# Reading the interface of a minibinder against a Zymomonas acetyltransferase

The target was a GCN5-related N-acetyltransferase from Zymomonas, possibly a single domain of the protein. The site spanned several β-strands and the surrounding helices and loops, mixing exposed backbone with aromatic, aliphatic and charged side chains.

Target sequence: MPQRPFISRIRKSNSGDGQRVMKIWRDAVQETHLFLKAKDRFEIEKSLSDFLPMASLWLAVDDSDNAIGFMLCSHNHLEALFIDPHFMGQGIGRRLVQQAISFCNDILSVDVNEENSQALGFYRHLGFIETGRSKTDRQGYPYPLIFMHLPRNILK

Starting 83-residue minibinder: MRRVFFHMSRRFFLMILAHLVSRHGHKSGFSDLDEEELEELLEKGVTRERLEAMKELAEAFGIEDTPEIRELFDRLEEAVKRR

Co-folded model of the target and the binder:
């Protein structure tokens, strides 16, 4: 039975990473059982493949340089964190957040939709705490964003 | 059963949408633009066809019912109607 490779390193994305990033994006979208209509899907995926890696994402890669997760952090704020579902439970997210911490010059923050219970649990497990919530425009609908930060930028 | 994990900010979602309306892309993948700049870019470039694709993306990521995304799509709908 083949064993999946352990994460080898974390590196910045570049123009050659289109297919790597799109694999992660596709896997994430497919797991929600929602698909773009065929008419627009190809054009959207082509555009994302060509240009999203230019955002200087941080990729977690294995020994063969296959991407298993990516993260974007701007101005001490986590903007995106995507992890290949086949590698969940291997600390990939923690390592990507550690990379974000390494270049923060202020407290690291994140905003998570209240409905995203998996992300809330992940950030809480890492030691993020709630600092506030966005306002809702109607009682009980829709769910707010939960503002969180990492005290002293120390995990756990 | 393993669960899919992803999380993205409103700003990151706007960066993705900007790729739908930009003819030549952007050298930083739009990562140097703030939300207001991204929204202006979308308003200038949105068509009816692209707006429907943007709504499908929001549904695929499970964010179509957040107030911030609904307000965005209302603005884009008005921009399409004014053309």

All structures and outcomes here were computed rather than measured, with effects on binding estimated from modelled interfaces.

Each candidate added mutations to the incumbent, the best design up to that point. Target residues are labelled as such, and all others belong to the binder.

## Candidate 1

With p.Arg3Gln, p.Phe6Trp and p.His7Trp, predicted affinity stayed about level. In the binder's strand, Trp7 gave up hydrogen bonds to target Asp111 and Tyr123 but kept its backbone pairing with target Leu81 and reached target Leu78 and Val110. Trp6 lost a backbone hydrogen bond to target Asn116, while position 3 remained peripheral. Broader packing may have offset the polar losses. The starting design remained the incumbent.

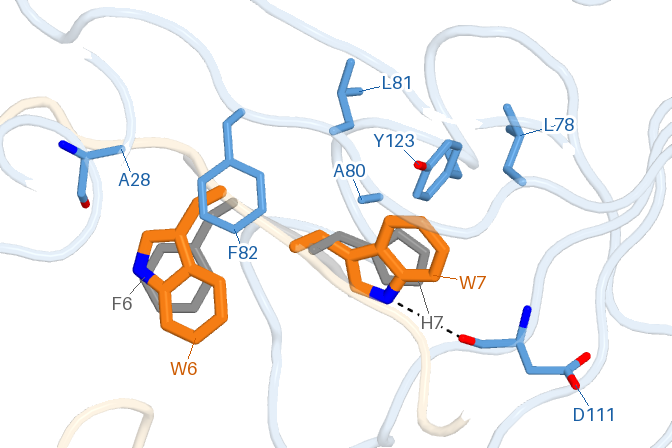
Mutations p.His7Trp and p.Phe6Trp, with old side chains gray, new ones orange, and target residues including Leu81, Phe82 and Tyr123 blue. Throughout, dashed lines are the polar contacts of just the one model drawn; the discussion ignores those that don't recur across predictions.

## Candidate 2

Combining p.His7Val, p.Phe12Leu and p.Ala60Leu made predicted affinity fall sharply. The complex could not be modelled reliably, so the new contacts were unknown. Valine could not reproduce the side-chain hydrogen bonding of His7, and leucine lacked the ring that Phe12 had laid against target Leu52, Leu72 and Phe82. Either could have mattered, as could the added bulk at position 60.

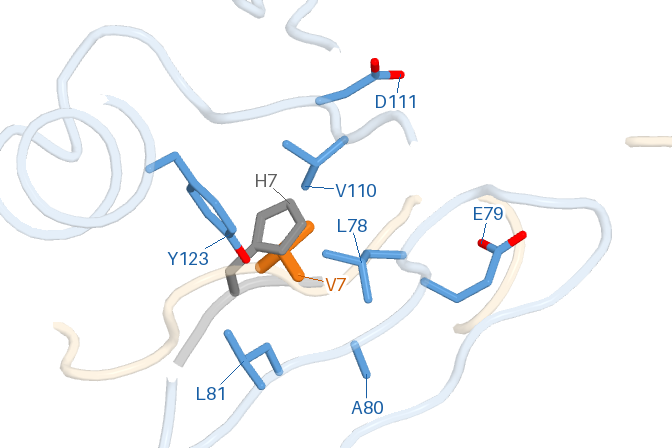
The site of p.His7Val, with target Leu81, Asp111 and Tyr123.

## Candidate 3

Three mutations in the binder's third helix, p.Arg50His, p.Glu59Val and p.Ala60Gly, left predicted affinity essentially unchanged. His50 dropped the salt bridge to target Glu43, Val59 no longer rested against target Leu34, and Gly60 preserved the backbone hydrogen bond to target Thr32. The lost contacts seemed dispensable here, and the incumbent stayed.

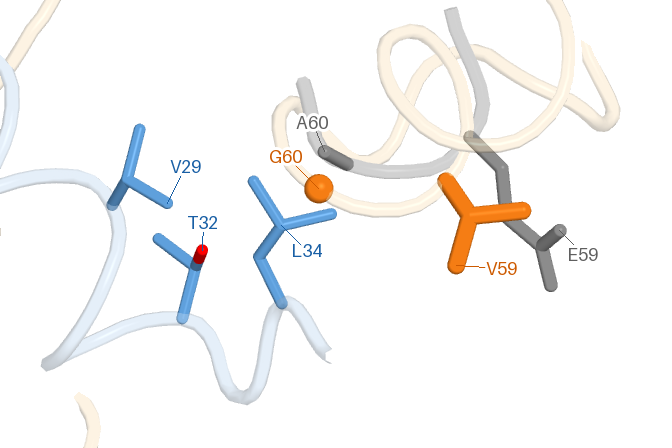
Mutations p.Ala60Gly and p.Glu59Val beside target Val29, Thr32 and Leu34.

## Candidate 4

After p.Phe5Tyr, p.Ser31Phe and p.Glu56Ser, predicted affinity rose. Loop residue 31, which had met only target Ala55, now also covered target Phe51 and Met54, a hydrophobic patch suited to a ring. Tyr5 moved from the neighbourhood of target Phe122 toward target Glu31 and Pro85, keeping its backbone pairing with target Ile83. Ser56 gained a hydrogen bond to target Asp40. The binder also shifted, so no single mutation could take the credit. This became the incumbent.

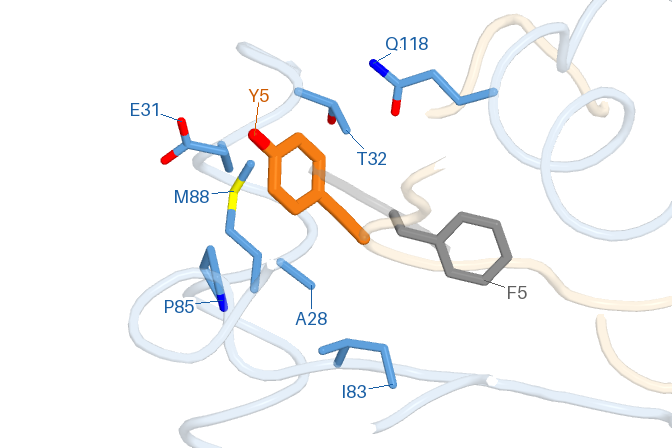
Mutation p.Phe5Tyr among target Glu31, Ile83, Pro85 and Met88.

## Candidate 5

This candidate carried p.Met15Val, p.Asp65Trp and p.Arg70Leu, and predicted affinity fell. Val15 still met target Phe51, and both Trp65 and Leu70 lay against target Tyr141. However, Phe31 lost target Ala55, and Glu64 approached the similarly charged target Glu115. Those indirect costs may have outweighed a new salt bridge between Asp74 and target Arg138.

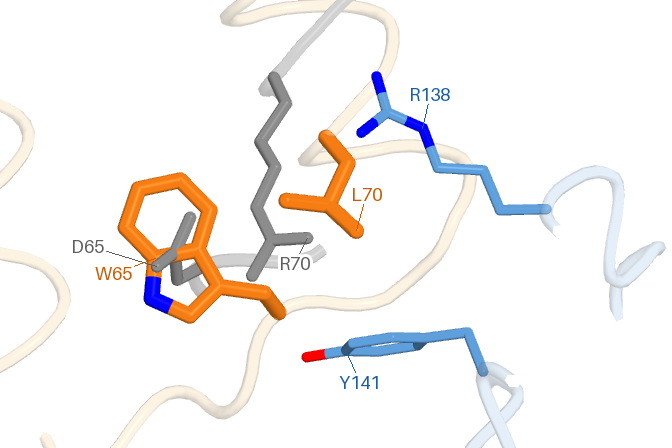
Mutations p.Arg70Leu and p.Asp65Trp near target Arg138 and Tyr141.

## Candidate 6

Introducing p.Ser9Gly, p.Glu68Leu and p.Glu71Gly brought a steep fall in predicted affinity, with no trustworthy placement of the binder. Ser9, just beyond the strand, had hydrogen bonded to both the backbone and side chain of target Glu79, while Glu71 had formed a salt bridge with target Arg138. The glycines removed those side chains and may also have loosened the binder's backbone.

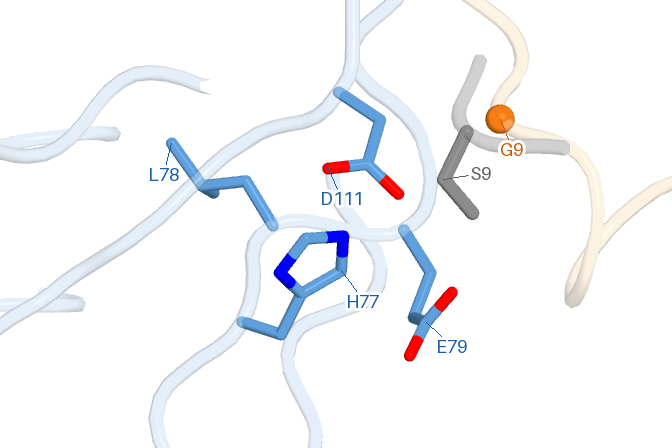
The site of p.Ser9Gly, with target His77, Glu79 and Asp111.

## Candidate 7

With p.Phe12Leu and p.Asp65Met, predicted affinity fell heavily. In the first helix, Leu12 retained target Phe51 and Leu72 but no longer reached target Glu79 and Ala80. His7 also lost target Val112. Since Asp65 had only grazed target Tyr143, the missing ring seemed the likelier cause, although it was not tested alone.

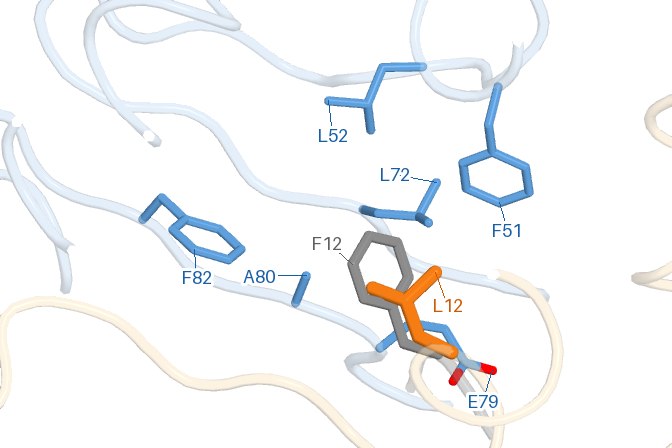
Mutation p.Phe12Leu among target Phe51, Leu72, Glu79 and Ala80.

## Candidate 8

Together, p.Val4Tyr, p.Phe12Leu and p.Lys27Glu lowered predicted affinity. Leu12 again fell short of target Glu79 and Ala80. Tyr4 leaned against target Ile83 while Tyr5 lost its backbone pairing with that residue, suggesting that the larger side chain disturbed the loop. Position 27 lost only a faint contact with target Met54.

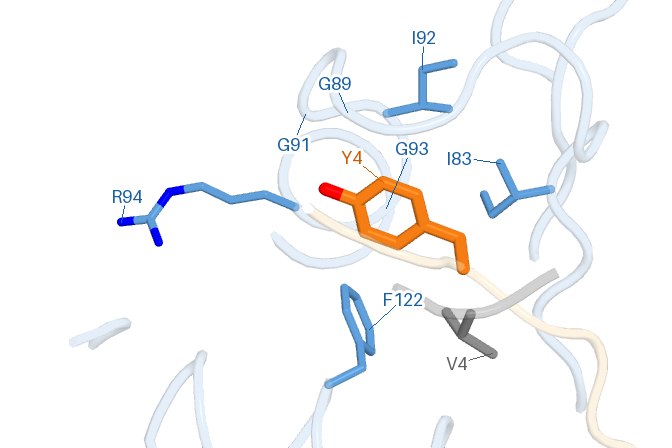
Mutation p.Val4Tyr near target Ile83, Ile92 and Phe122.

## Candidate 9

The set p.Arg11Asn, p.Phe12Leu and p.Ser56Arg sent predicted affinity far down. Asn11 kept a polar contact with target Glu79 but could not form the salt bridge, Leu12 made only glancing contacts, and position 56 switched from target Asp40 to target His75. The binder moved, drawing Met15 and Phe31 off target Phe51, so the damage appeared widely distributed.

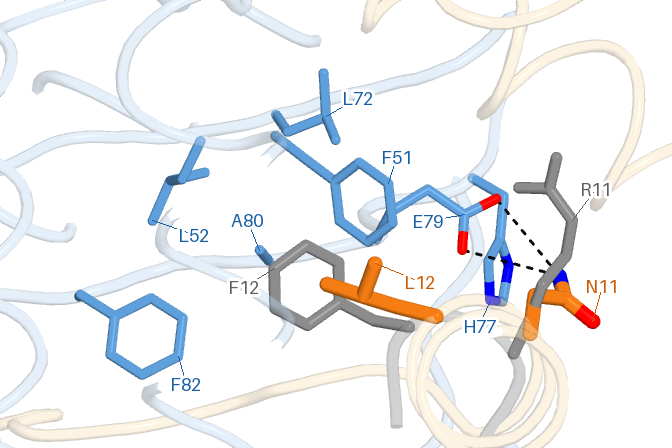
Mutations p.Phe12Leu and p.Arg11Asn with target Phe51, Leu72 and Glu79.

## Candidate 10

When p.Tyr5Arg and p.Leu57Lys were introduced, predicted affinity fell sharply, and no dependable complex emerged. Tyr5 had rested against target Pro85 and Met88, and Leu57 of the third helix against target Ile44. Charged side chains plausibly suited these nonpolar partners poorly, because burying a charge means stripping away its water.

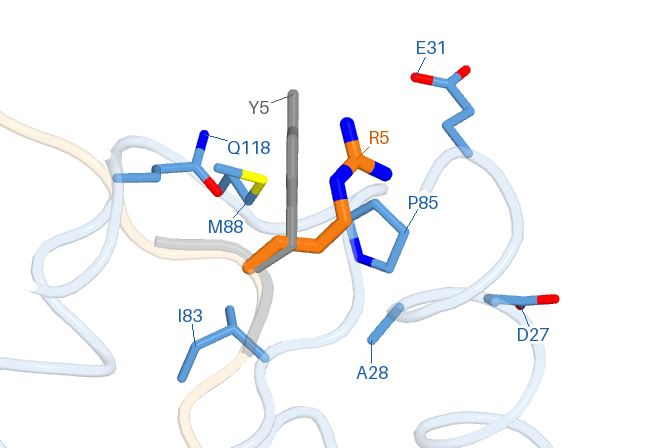
The site of p.Tyr5Arg, with target Glu31, Pro85 and Met88.

## Candidate 11

Pairing p.His19Phe with p.Pro67Gly raised predicted affinity. In the first helix, Phe19 surrendered a hydrogen bond to the backbone of target Ser47 and settled against target Asp50 and Phe51. At the start of the fourth helix, Pro67 had contacted target Thr136, whereas Gly67 paired with the backbone of target Tyr143, as did Asp65. Glycine has the amide hydrogen that proline lacks, which may have helped. Both mutations passed into the new incumbent, their shares unresolved.

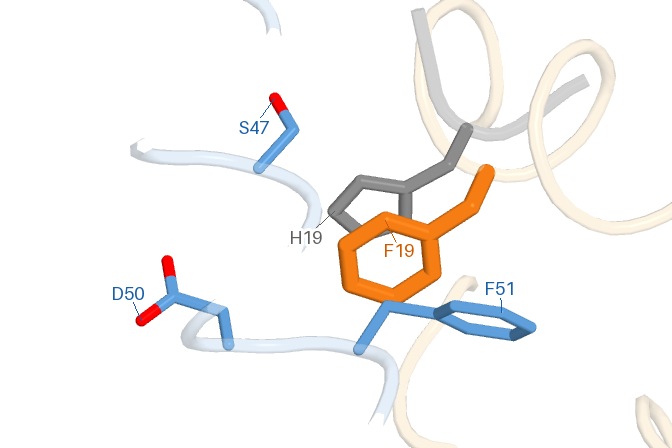
Mutation p.His19Phe beside target Ser47, Asp50 and Phe51.

## Candidate 12

Following p.Arg3Tyr, p.Phe6Lys and p.Ser9Asp, predicted affinity declined. Lys6 lost the ring's contacts with target Val29, Thr32 and Leu34. Asp9 kept the backbone pairing with target Glu79 but brought negative charge close to target Asp111. Thinner packing and repulsion were both plausible costs, while Tyr3 stayed against target Met88.

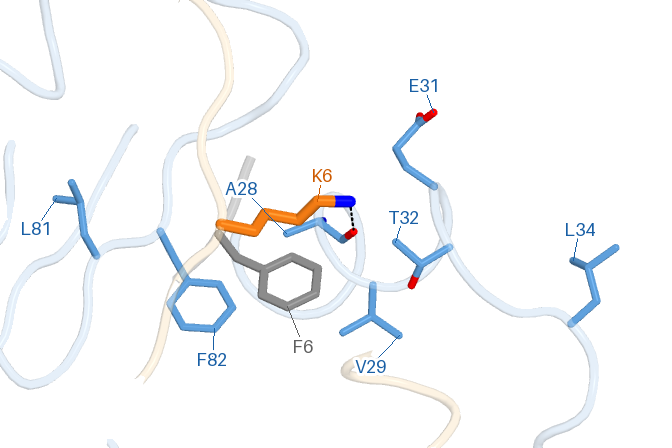
Mutation p.Phe6Lys among target Ala28, Val29, Thr32 and Phe82.

## Candidate 13

Mutations p.Tyr5Asp, p.His7Trp and p.Ser56Asp produced a large fall in predicted affinity. Asp5 retained only its backbone pairing with target Ile83, and Asp56 lost the hydrogen bond to target Asp40, a fellow acid. Trp7 made the same contacts as in candidate 1, where it was tolerated, so suspicion rested more on the aspartates.

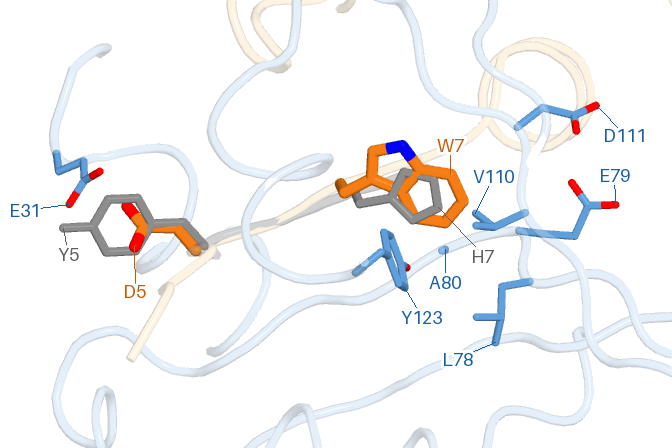
Mutations p.His7Trp and p.Tyr5Asp with target Glu31, Val110 and Tyr123.

## Candidate 14

With p.His7Ile, p.Arg11Ile and p.Gly62Tyr, predicted affinity dropped steeply, and the binder's position became uncertain. Isoleucine could replace neither the hydrogen bond from His7 to target Tyr123 nor the salt bridge from Arg11 to target Glu79. Those losses offered a possible explanation, though the new ring at loop position 62 could also have contributed.

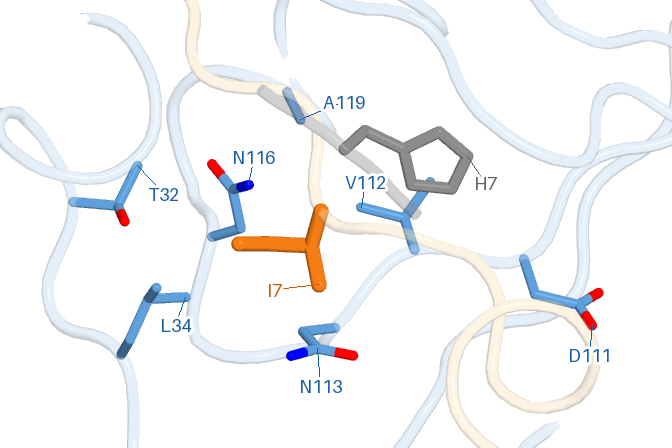
The site of p.His7Ile, with target Asp111, Val112 and Ala119.

## Candidate 15

Here the mutations were p.Met15Leu and p.Glu68Asp, and predicted affinity fell a long way. Met15 had contacted target Phe51, and Glu68 target Leu145. With no reliable structure for the candidate, the contacts did not explain why such conservative swaps cost so much.

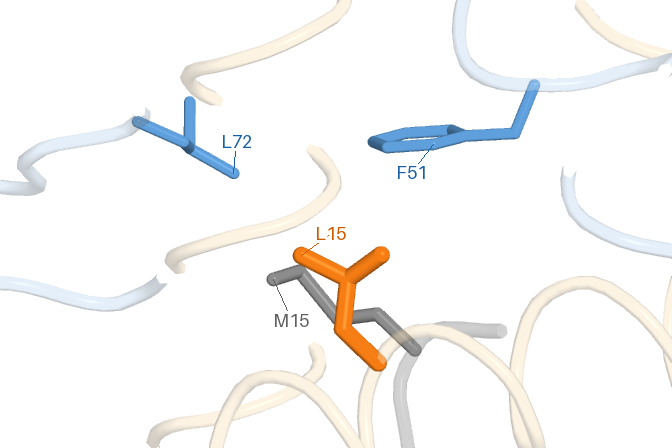
The site of p.Met15Leu, with target Phe51 and Leu72.

## Candidate 16

Making p.Phe31Asp, p.Glu59Ala and p.Gly67His cut predicted affinity severely. Asp31 abandoned target Phe51, Met54 and Ala55, as might be expected of a charge facing a hydrophobic patch. His67 met target Lys135 and Pro142 but lost the backbone pairing with target Tyr143. Glu59 had been marginal, so the other two mutations probably mattered more.

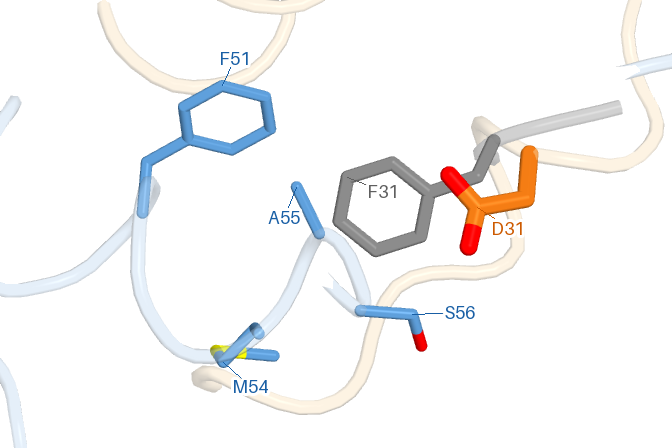
Mutation p.Phe31Asp beside target Phe51, Met54 and Ala55.

## Candidate 17

After p.Arg11His, p.Gly62Tyr and p.Glu68Val, predicted affinity fell. His11 exchanged the salt bridge with target Glu79 for a hydrogen bond, and Val68 largely withdrew from target Leu145. Tyr62 gained packing against target Leu34 and a backbone hydrogen bond to target Asn113, but Thr66 lost its own bond to that asparagine. The gains apparently did not cover the losses.

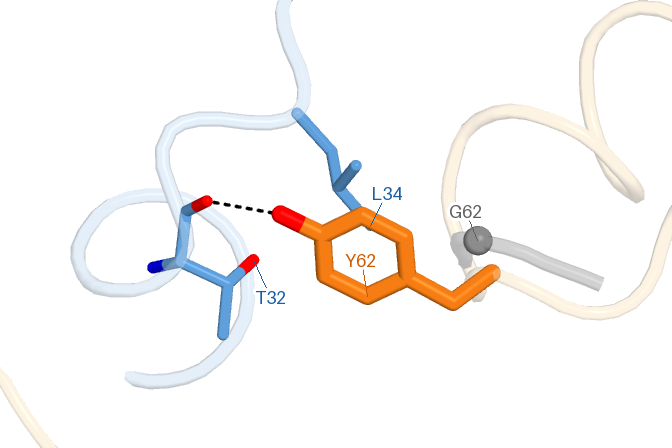
Mutation p.Gly62Tyr near target Thr32 and Leu34.

## Candidate 18

The combination of p.Arg2Leu, p.Thr66Trp and p.Glu68Asp held predicted affinity roughly steady. Trp66 spread across target Asn113, Glu115 and Asn116 in place of threonine's hydrogen bond, while Leu2 left target Gly121 and Asp68 only brushed target Leu145. Asp65 lost its backbone pairing with target Tyr143 but also escaped the like charge of target Glu115. These effects may have cancelled, and the incumbent was retained.

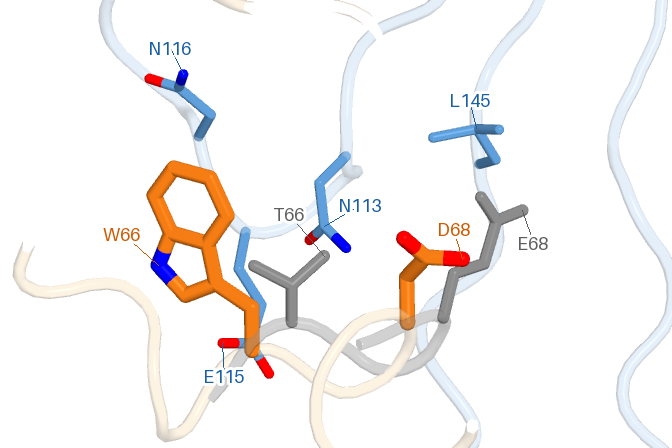
Mutations p.Thr66Trp and p.Glu68Asp near target Asn113, Glu115 and Leu145, with the old binder superimposed on the new pose.

## Candidate 19

With p.Met8Val, p.Ile16Val and p.Phe61Leu, predicted affinity rose. Val8 in the strand kept target Phe82, and Val16 in the first helix kept target Leu48 and Phe51, but positions 16 and 61 both drew back from target Trp25. Elsewhere, Arg11 gained a hydrogen bond to target Ser74, and Ser56 nestled against target Asp40. Smaller side chains may have let the binder seat better, though the contacts gave no firm explanation. This candidate became the incumbent.

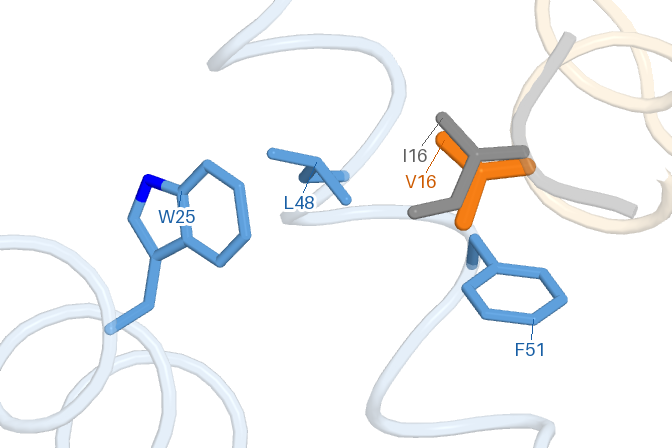
Mutation p.Ile16Val among target Trp25, Leu48 and Phe51.

## The resulting design and what the target favored

Candidate 19 was the best overall, with predicted affinity far above the start and a confidently modelled interface. It carried p.Phe5Tyr, p.Met8Val, p.Ile16Val, p.His19Phe, p.Ser31Phe, p.Glu56Ser, p.Phe61Leu and p.Pro67Gly.

Final sequence: MRRVYFHVSRRFFLMVLAFLVSRHGHKSGFFDLDEEELEELLEKGVTRERLEAMKSLAEALGIEDTGEIRELFDRLEEAVKRR

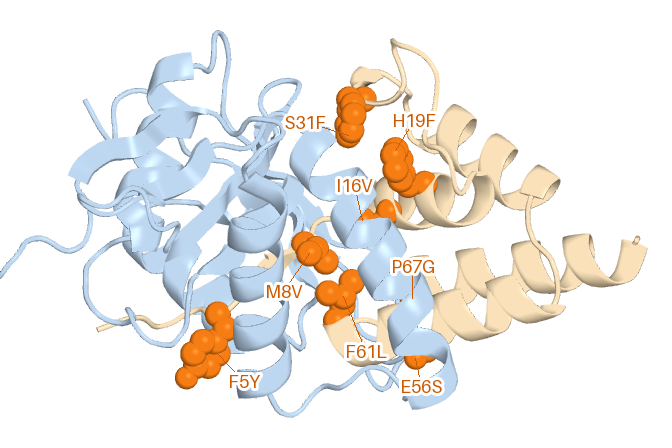
The whole final complex, with the target pale blue, the binder pale orange, and side chains that differ from the start as orange spheres.

Because mutations always came in groups, the preferences of individual positions remained inferences. The predictions favored an extended segment in which binder positions 5, 7 and 9 paired with the backbone of target Ile83, Leu81 and Glu79. Aromatic rings suited positions 5 and 6, histidine suited 7 (with tryptophan tolerated in one setting), and Ser9 and Arg11 complemented target Glu79.

They also favored hydrophobic coverage of target Phe51, supplied by Phe12, Met15, Val16, Phe19 and Phe31. Bulk was not needed everywhere, since smaller nonpolar residues served well at 8, 16 and 61. Ser56 beside target Asp40, Leu57 against target Ile44 and Gly67 along the backbone of target Tyr143 completed the interface.

The predictions disfavored designs with leucine at 12, valine or isoleucine at 7, or replacements for Ser9, Arg11 or Met15. They likewise counted against charges at the packing positions 5, 6, 31 and 57, and against new acids facing target Asp40 or Asp111.